This site on a bacterial DUF4406 domain-containing protein poses a mixed chemical problem: exposed hydrophobic side chains and loop backbone lie beside a helix bearing both acids and lysines. An antibody Fv must cover the nonpolar surface while compensating the polar groups it takes out of water. All structures and binding effects here are computed predictions, and experiments might show something different.

Target sequence: MGGCKIKERIYISGAITGTFDYIDRFAKAQKRLEEQGYSVINPVSVNSAMPNDTSYEEYMEMAFTMLGMCGSIYMLSGWEKSCGANREYGYALAKDKIIIMEEAE

Starting Fv: VH: EVQLVESGGGLVQPGGSLRLSCAASGFTSRFAIIHWVRQAPGKGLEWVSAISLFGDSTYYADSVKGRFTISRDNSKNTLYLQMNSLRAEDTAVYYCARYALVSPTTYLIEYVWGQGTLVTVSS VL: DIQMTQSPSSLSASVGDRVTITCQASQDIRDYLNWYQQKPGKAPKLLIYDATRLQTGVPSRFSGSGSGTDFTFTISSLQPEDIATYYCQQSDGYPRTFGQGTKVEIK

Co-folded model of the target and the binder:
Amino acid sequence: MGGCKIKERIYISGAITGTFDYIDRFAKAQKRLEEQGYSVINPVSVNSAMPNDTSYEEYMEMAFTMLGMCGSIYMLSGWEKSCGANREYGYALAKDKIIIMEEAE
Amino acid sequence: EVQLVESGGGLVQPGGSLRLSCAASGFTSRFAIIHWVRQAPGKGLEWVSAISLFGDSTYYADSVKGRFTISRDNSKNTLYLQMNSLRAEDTAVYYCARYALVSPTTYLIEYVWGQGTLVTVSS
Amino acid sequence: DIQMTQSPSSLSASVGDRVTITCQASQDIRDYLNWYQQKPGKAPKLLIYDATRLQTGVPSRFSGSGSGTDFTFTISSLQPEDIATYYCQQSDGYPRTFGQGTKVEIK
């Protein structure tokens, strides 16, 4: 089985505000998804390069652009409480993305 | 380049209070988490508390919960650790450390530590 | 809390020797384990993250292995500048917890 396989691209969505350990949650999801062969867009890594005066609306514009580049979205457990994650979920439904849910404990 | 400088350490009596500062120079992303880690003289490292700068969410080790409060001054590039009801076992060098994701393939590569500030709790 | 047990507590070795330090977690932490170096009077420095991954700028003589509960840190050829105390630290959860440290000295 030779040759390079084109990796499926996946966007990680989840709660940040009110979720102390979000860096761990996004990072661990990224690592696991990469081990499964995905090409991962982690918005925490991308957003952390932005100026600290970046607005919520600017982050959401970036998120929809990044999600638009992906065929799949990965929803972290607890995402239902996040306004941003709910908007991303709605976008994913409207654009017929493959939706994958992290299992709750 | 980010540098962290702790200050506010000193000698205090048991039951007293002290406020430590962690001043950051350079860019600190709002997506970073700042940790407080302490080291008793001649002993190992103990994690104390952390604050997520996005949303100011906090977490505390059981040994300090209810006595220590981590906070941020929005008008300054400075974080604080308010230490109340101090005990002899709180005697340590206190470090602040910043960790953040800075690469799509790694999640722990930005560990920037300050030089520490000594807190001595002695009657 | 996840307890981290590190051994030995100290060791002495000659320049060029292979040095091995072990760390055991009280529960399965998969590969979420870091290794730090702390030189006297200085803050800790991250050497290895996720059990095996070398931090940028760290010499290749440092390595890590293991998963689950048992982890090993190795210096393949000890150098004089490697005199330090080494700590393992789990990053599987909060609170972050550290091993008690291993002091490495040159004979």
């Amino acid at each position: 089985m030779g040759g390079c396989k084109i990796k499926e691209r996946i966007y990680i969505s989840g709660a940040i505000t009110g979720t102390f350990d979000y860096i761990d949650r996004f990072a661990k999801a990224q690592k696991r998804l990469e081990e499964q062969g995905y090409s991962v867009i982690n918005p925490v890594s991308v957003n952390s390069a932005m100026p600290n005066d970046t607005s919520y609306e600017e982050y959401m514009e970036m998120a929809f652009t990044m999600l638009g580049m992906c065929g799949s979205i990965y929803m972290l457990s607890g995402w239902e409480k996040s306004c941003g994650a709910n908007r991303e979920y709605g976008y994913a439904l409207a654009k017929d993305k493959i939706i994958i849910m992290e299992e709750a404990e | 380049e980010v540098q962290l400088v702790e200050s506010g350490g000193g000698l205090v009596q048991p039951g007293g209070s002290l406020r430590l500062s962690c001043a950051a120079s350079g860019f600190t992303s709002r997506f970073a988490i700042i940790h407080w880690v302490r080291q008793a003289p001649g002993k190992g490292l103990e994690w104390v508390s952390a604050i997520s700068l996005f949303g100011d969410s906090t977490y505390y080790a059981d040994s300090v919960k209810g006595r220590f409060t981590i906070s941020r001054d929005n008008s300054k590039n400075t974080l604080y650790l308010q230490m109340n009801s101090l005990r002899a076992e709180d005697t340590a060098v206190y470090y602040c450390a910043r960790y953040a994701l800075v690469s799509p393939t790694t999640y722990l590569i930005e560990y920037v530590w300050g030089q520490g500030t000594l807190v001595t709790v002695s009657s | 809390d996840i307890q981290m047990t590190q051994s030995p507590s100290s060791l002495s070795a000659s320049v060029g020797d292979r040095v091995t330090i072990t760390c055991q977690a009280s529960q399965d932490i998969r590969d979420y384990l870091n290794w730090y170096q702390q030189k006297p009077g200085k803050a800790p420095k991250l050497l290895i993250y996720d059990a095996t991954r070398l931090q940028t700028g760290v010499p290749s003589r440092f390595s890590g292995s293991g998963s689950g509960t048992d982890f090993t840190f190795t210096i393949s050829s000890l150098q004089p500048e490697d005199i330090a105390t080494y700590y393992c630290q789990q990053s599987d959860g909060y609170p972050r917890t550290f091993g008690q440290g291993t002091k490495v000295e040159i004979k």

Binder residues are marked HC (heavy chain) or LC (light chain), and unmarked residues belong to the target. Numbering is sequential along each chain.

The first mutant combines HC F54I with LC R30S. HC Phe54, in CDR-H2, only grazes Ile16, Thr17 and Tyr22, while LC Arg30, in CDR-L1, sits near the like-charged Lys28. Predicted binding is much stronger, and this becomes the current lead. HC Ile54 packs against all three neighbors, and LC Ser30 makes no steady contact. Better fit and reduced repulsion are both plausible causes, but their shares cannot be separated.

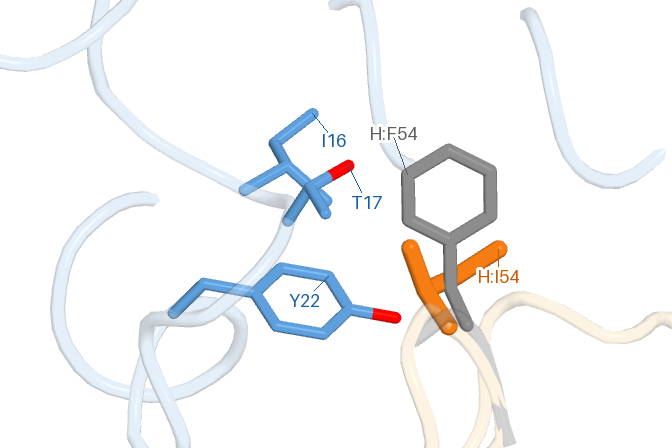
HC F54I beside Ile16, Thr17 and Tyr22, with the old side chain gray, the new one orange and target residues blue. The close-ups each come from a single predicted structure, whose polar contacts are dashed; the text counts only contacts that most of the models share.

HC S57L replaces a CDR-H2 serine that rests against Phe20. The mutation is predicted to strengthen binding and is carried forward. Leucine covers Gly18 and Thr19 as well as Phe20, and new contacts with Val44 and Asn52 appear elsewhere. The larger nonpolar side chain probably buries more of this target loop.

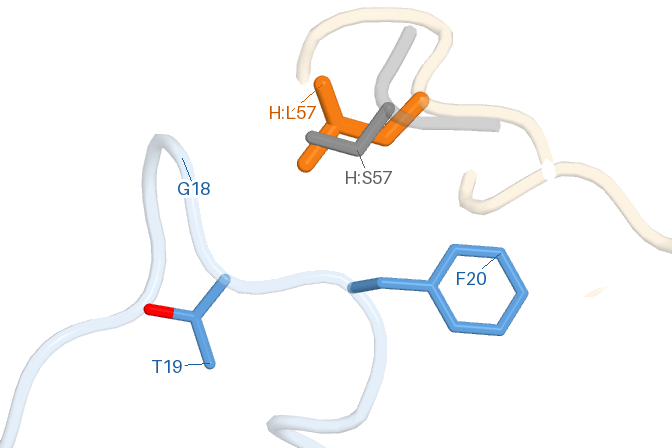
HC S57L with Gly18, Thr19 and Phe20.

HC F31I/LC D31Q alters the first CDR of each chain. HC Phe31 nestles among Tyr22, Val44, Asn47, Ser48 and Tyr59, and LC Asp31 forms a salt bridge with Lys31 near the like-charged Glu35. The mutant ranks far lower than the current lead. No reliable bound arrangement emerges, so losing the ring and losing the salt bridge both remain possible explanations.

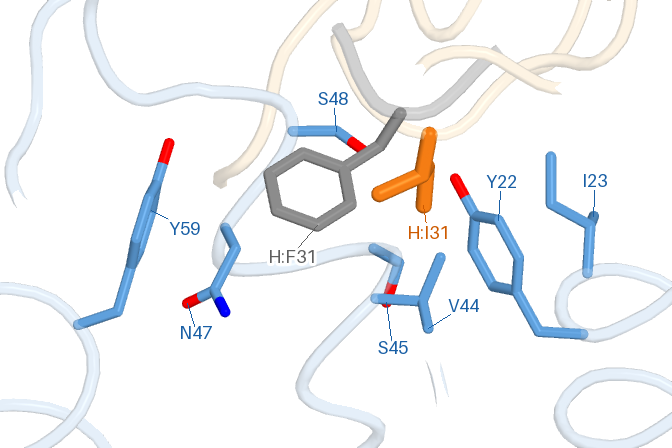
HC F31I laid onto the current lead's pose, among Tyr22, Val44, Asn47, Ser48 and Tyr59.

In HC S29Q/LC Y94M, the original CDR-H1 serine hydrogen-bonds to the Ser48 backbone, and the CDR-L3 tyrosine lies against Phe20 and Asp21. The pair is predicted to destabilize the complex greatly. HC Gln29 merely brushes Asn52, its CDR-H1 neighbors lose backbone hydrogen bonds to that residue, and LC Met94 retains only Phe20. Glutamine may be too long for this close approach, though the missing ring could also matter.

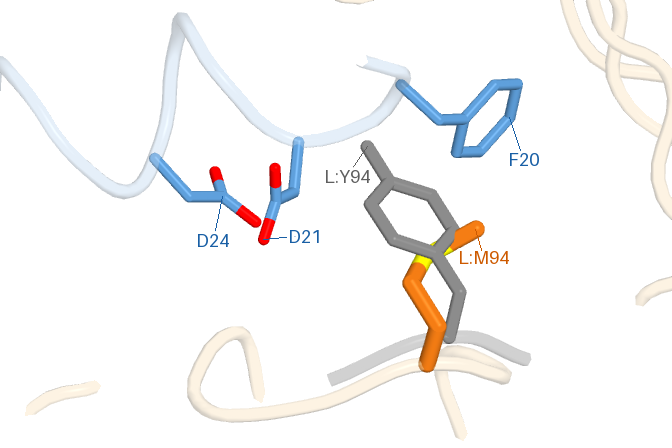
LC Y94M near Phe20, Asp21 and Asp24.

HC S103G removes the side chain of a CDR-H3 residue whose backbone hydrogen-bonds to Ser45. Predicted binding is essentially unchanged, and the current lead stays. Glycine makes only faint contact with Ser45, suggesting that the hydrogen bond contributes little overall.

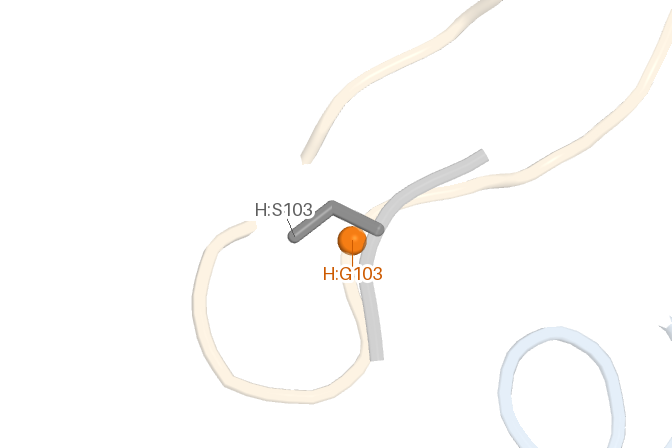
HC S103G, with no target residue close enough to draw.

HC I33A shortens a CDR-H1 side chain that contacts Ile23. The predicted effect is strongly negative. The mutant cannot be placed on the target with confidence, but alanine probably leaves a gap in the hydrophobic packing or gives the binder's loops less support.

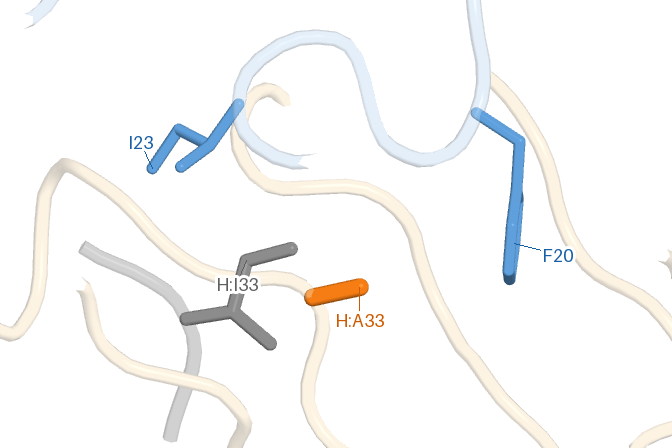
HC I33A with Phe20 and Ile23.

LC D92Q neutralizes a CDR-L3 aspartate that holds Lys28 through a salt bridge and a backbone hydrogen bond. Predicted binding is much weaker. Glutamine finds no lasting partner, and although LC Asp50 now pairs with Lys28, HC contacts with Tyr22, Ile23 and Ser45 are lost. This single mutation suggests that the exact placement of the negative charge matters.

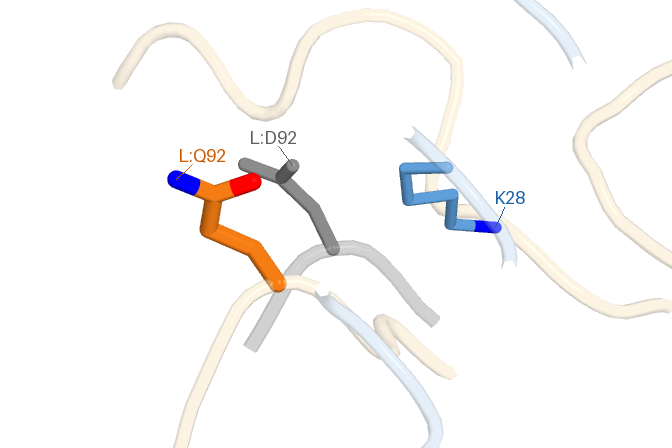
LC D92Q next to Lys28.

HC L57S/T106R reverts the leucine covering Gly18, Thr19 and Phe20 and replaces a CDR-H3 threonine that skims Gln30 and Glu34. This mutant ranks lower. HC Ser57 reaches only Phe20, and HC Arg106 hardly meets Gln30. Lost loop coverage fits the earlier result for HC S57L alone, while the arginine's own effect is unknown.

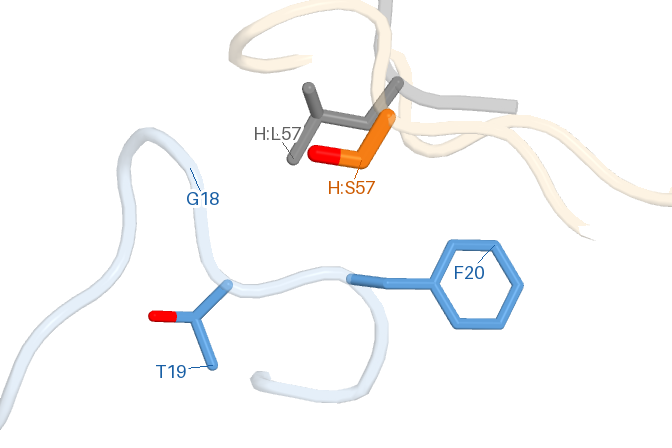
HC L57S beside Gly18, Thr19 and Phe20.

HC F31L/Y99V/Y107T replaces three aromatics. HC Phe31 occupies the pocket bordered by Tyr22 and Tyr59. In CDR-H3, HC Tyr99 contacts Ile23 and hydrogen-bonds to Asp24, while HC Tyr107 lies along Ala27, Gln30 and Lys31, its backbone bonded to Glu34. Together the mutations are predicted to weaken binding sharply. HC Leu31 gains a backbone hydrogen bond to Tyr22 but packs only against Val44 and Asn47, HC Val99 scarcely reaches Ile23, and HC Thr107 loses Ala27 and Glu34. The smaller side chains likely leave the interface underfilled.

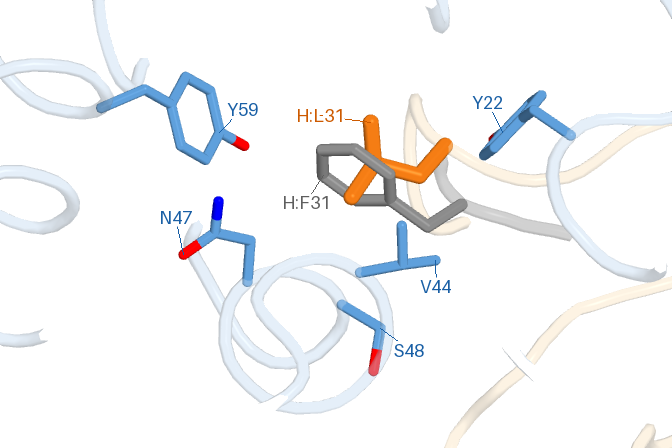
HC F31L among Tyr22, Val44, Asn47, Ser48 and Tyr59.

HC F31N/T58S/Y99R changes the same pocket phenylalanine, a CDR-H2 threonine at the fringe of Phe20, and the tyrosine over Ile23 and Asp24. It ranks far lower, and its bound geometry is uncertain. Putting polar groups against nonpolar surface may be costly, though no single mutation can be blamed.

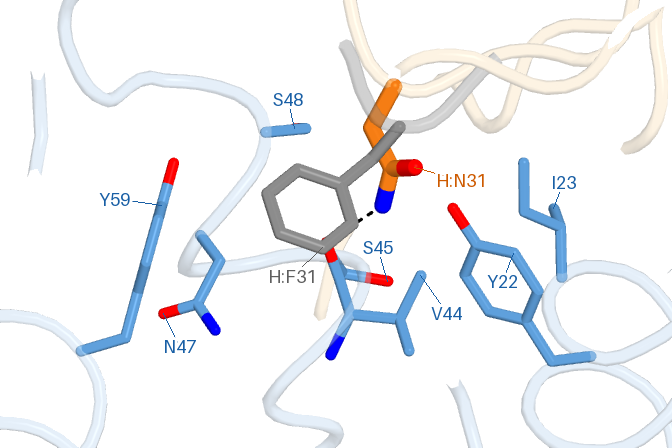
HC F31N with nearby residues including Tyr22, Ile23, Asn47 and Tyr59.

LC Y94F/R96K changes the CDR-L3 tyrosine on Phe20 and Asp21 and the arginine that pairs with Asp24. The predicted effect is large and negative. LC Phe94 keeps only Phe20, LC Lys96 forms no salt bridge, and several HC contacts rearrange. Lysine preserves the charge but may lack the reach and hydrogen-bonding geometry of arginine.

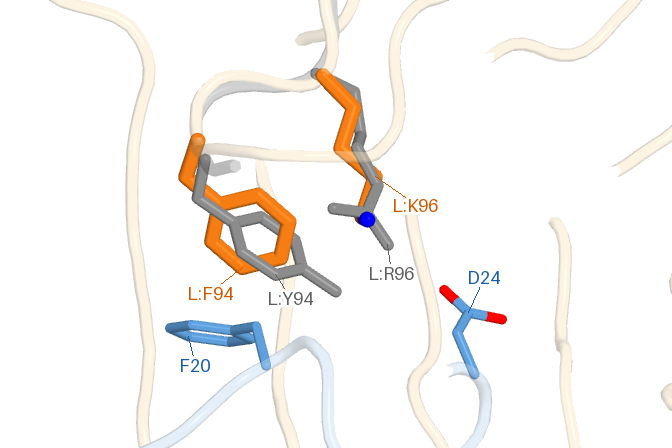
LC Y94F/R96K near Phe20 and Asp24, with the current lead laid onto the mutant's pose.

HC F31Q/L101I/Y107Q changes the pocket phenylalanine, the tyrosine along the charged helix, and a CDR-H3 leucine touching Ile23, Ala27, Val44 and Ser45. Predicted binding is far weaker. There is no dependable structure from which to read new contacts, so the loss of aromatic packing is only a plausible cause.

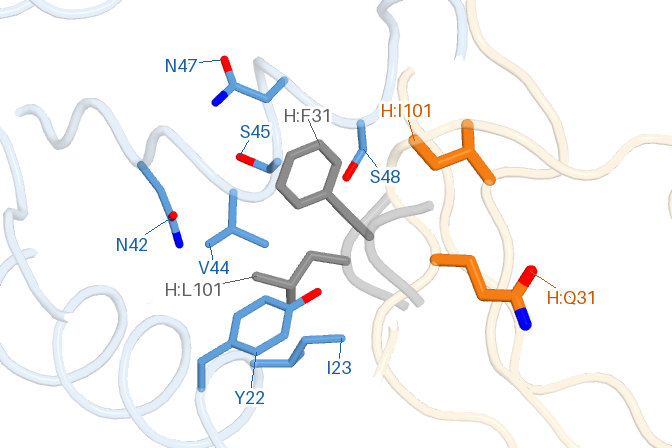
HC F31Q/L101I laid onto the current lead's pose, near Tyr22, Ile23, Val44 and Ser45.

HC S52A/LC D31I replaces a CDR-H2 serine against Phe20 and the aspartate paired with Lys31. The combination is predicted to destabilize the complex. HC Ala52 still contacts Phe20, whereas LC Ile31 only grazes Lys31, and some CDR-H3 contacts disappear. The lost salt bridge seems the likelier cause, apparently outweighing any relief of repulsion from Glu35.

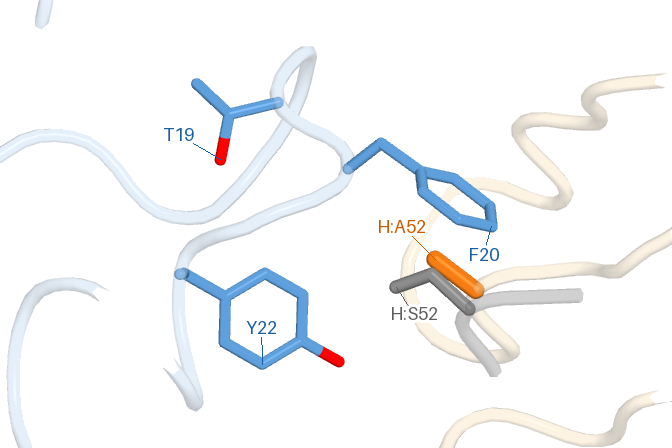
HC S52A with Thr19, Phe20 and Tyr22.

In HC T28L/A100L/S103G, the original CDR-H1 threonine bonds to Asn52 through its backbone, the CDR-H3 alanine has no steady contact, and the serine's backbone bonds to Ser45. The mutant ranks higher and becomes the current lead. HC Leu28 keeps the backbone bond, HC Leu100 packs against Ser48, and HC Gly103 largely releases Ser45. HC Phe31 also gains a backbone hydrogen bond to Tyr22. Since HC S103G alone is neutral, one or both leucines probably supply the gain.

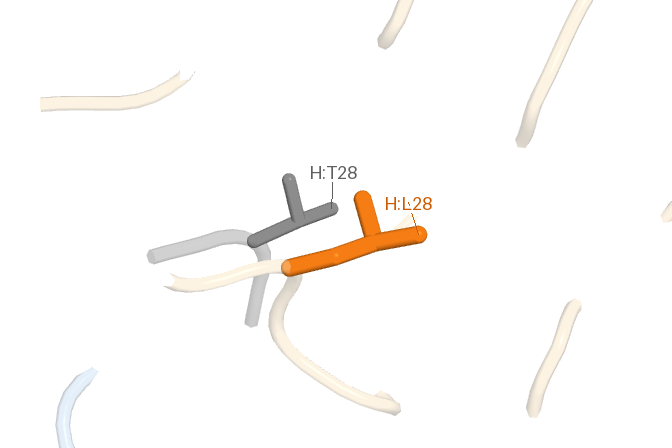
HC T28L, with no target residue near enough to show.

HC F31Y/L57H with LC Y94F changes the pocket phenylalanine, the leucine spanning Gly18 to Phe20, and the tyrosine on Phe20 and Asp21. Predicted binding is weaker. HC Tyr31 keeps the pocket contacts, adding Ile16 and a hydrogen bond to Asn47, and LC Phe94 retains both partners. HC His57 bonds to the Gly18 backbone but gives up Thr19 and Phe20. That lost packing may explain the result, although the histidine is not tested alone.

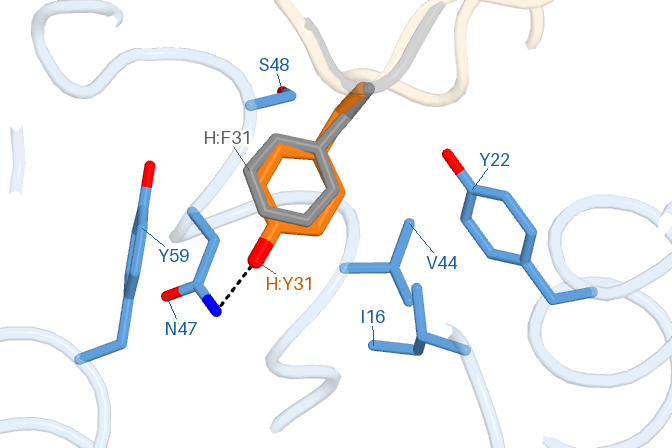
HC F31Y among Ile16, Tyr22, Val44, Asn47, Ser48 and Tyr59.

The best design overall carries HC T28L/F54I/S57L/A100L/S103G and LC R30S, and its predicted binding is much stronger than that of the starting Fv.

Final sequence: VH: EVQLVESGGGLVQPGGSLRLSCAASGFLSRFAIIHWVRQAPGKGLEWVSAISLIGDLTYYADSVKGRFTISRDNSKNTLYLQMNSLRAEDTAVYYCARYLLVGPTTYLIEYVWGQGTLVTVSS VL: DIQMTQSPSSLSASVGDRVTITCQASQDISDYLNWYQQKPGKAPKLLIYDATRLQTGVPSRFSGSGSGTDFTFTISSLQPEDIATYYCQQSDGYPRTFGQGTKVEIK

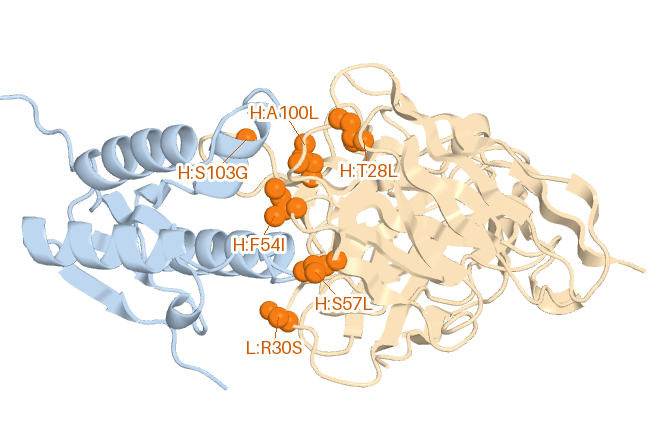
The final complex, with the target pale blue, the binder pale orange and side chains that differ from the start as orange spheres.

The predictions favor a heavy chain that supplies close packing: aliphatic side chains at HC 54 and HC 57 against the loop from Ile16 to Phe20, isoleucine at HC 33 against Ile23, and possibly leucine at HC 100 against Ser48. They also favor aromatics at HC 31, HC 99 and HC 107, and a small HC Ser29 beside the CDR-H1 backbone bonds to Asn52, although this evidence comes from combined mutations.

In the light chain, they favor matched charges, with LC Asp92 facing Lys28, LC Asp31 facing Lys31 and LC Arg96 facing Asp24. The changes to avoid, by these predictions, are shrinking the packing residues or making them polar, disrupting those salt bridges, and probably placing a positive charge beside Lys28.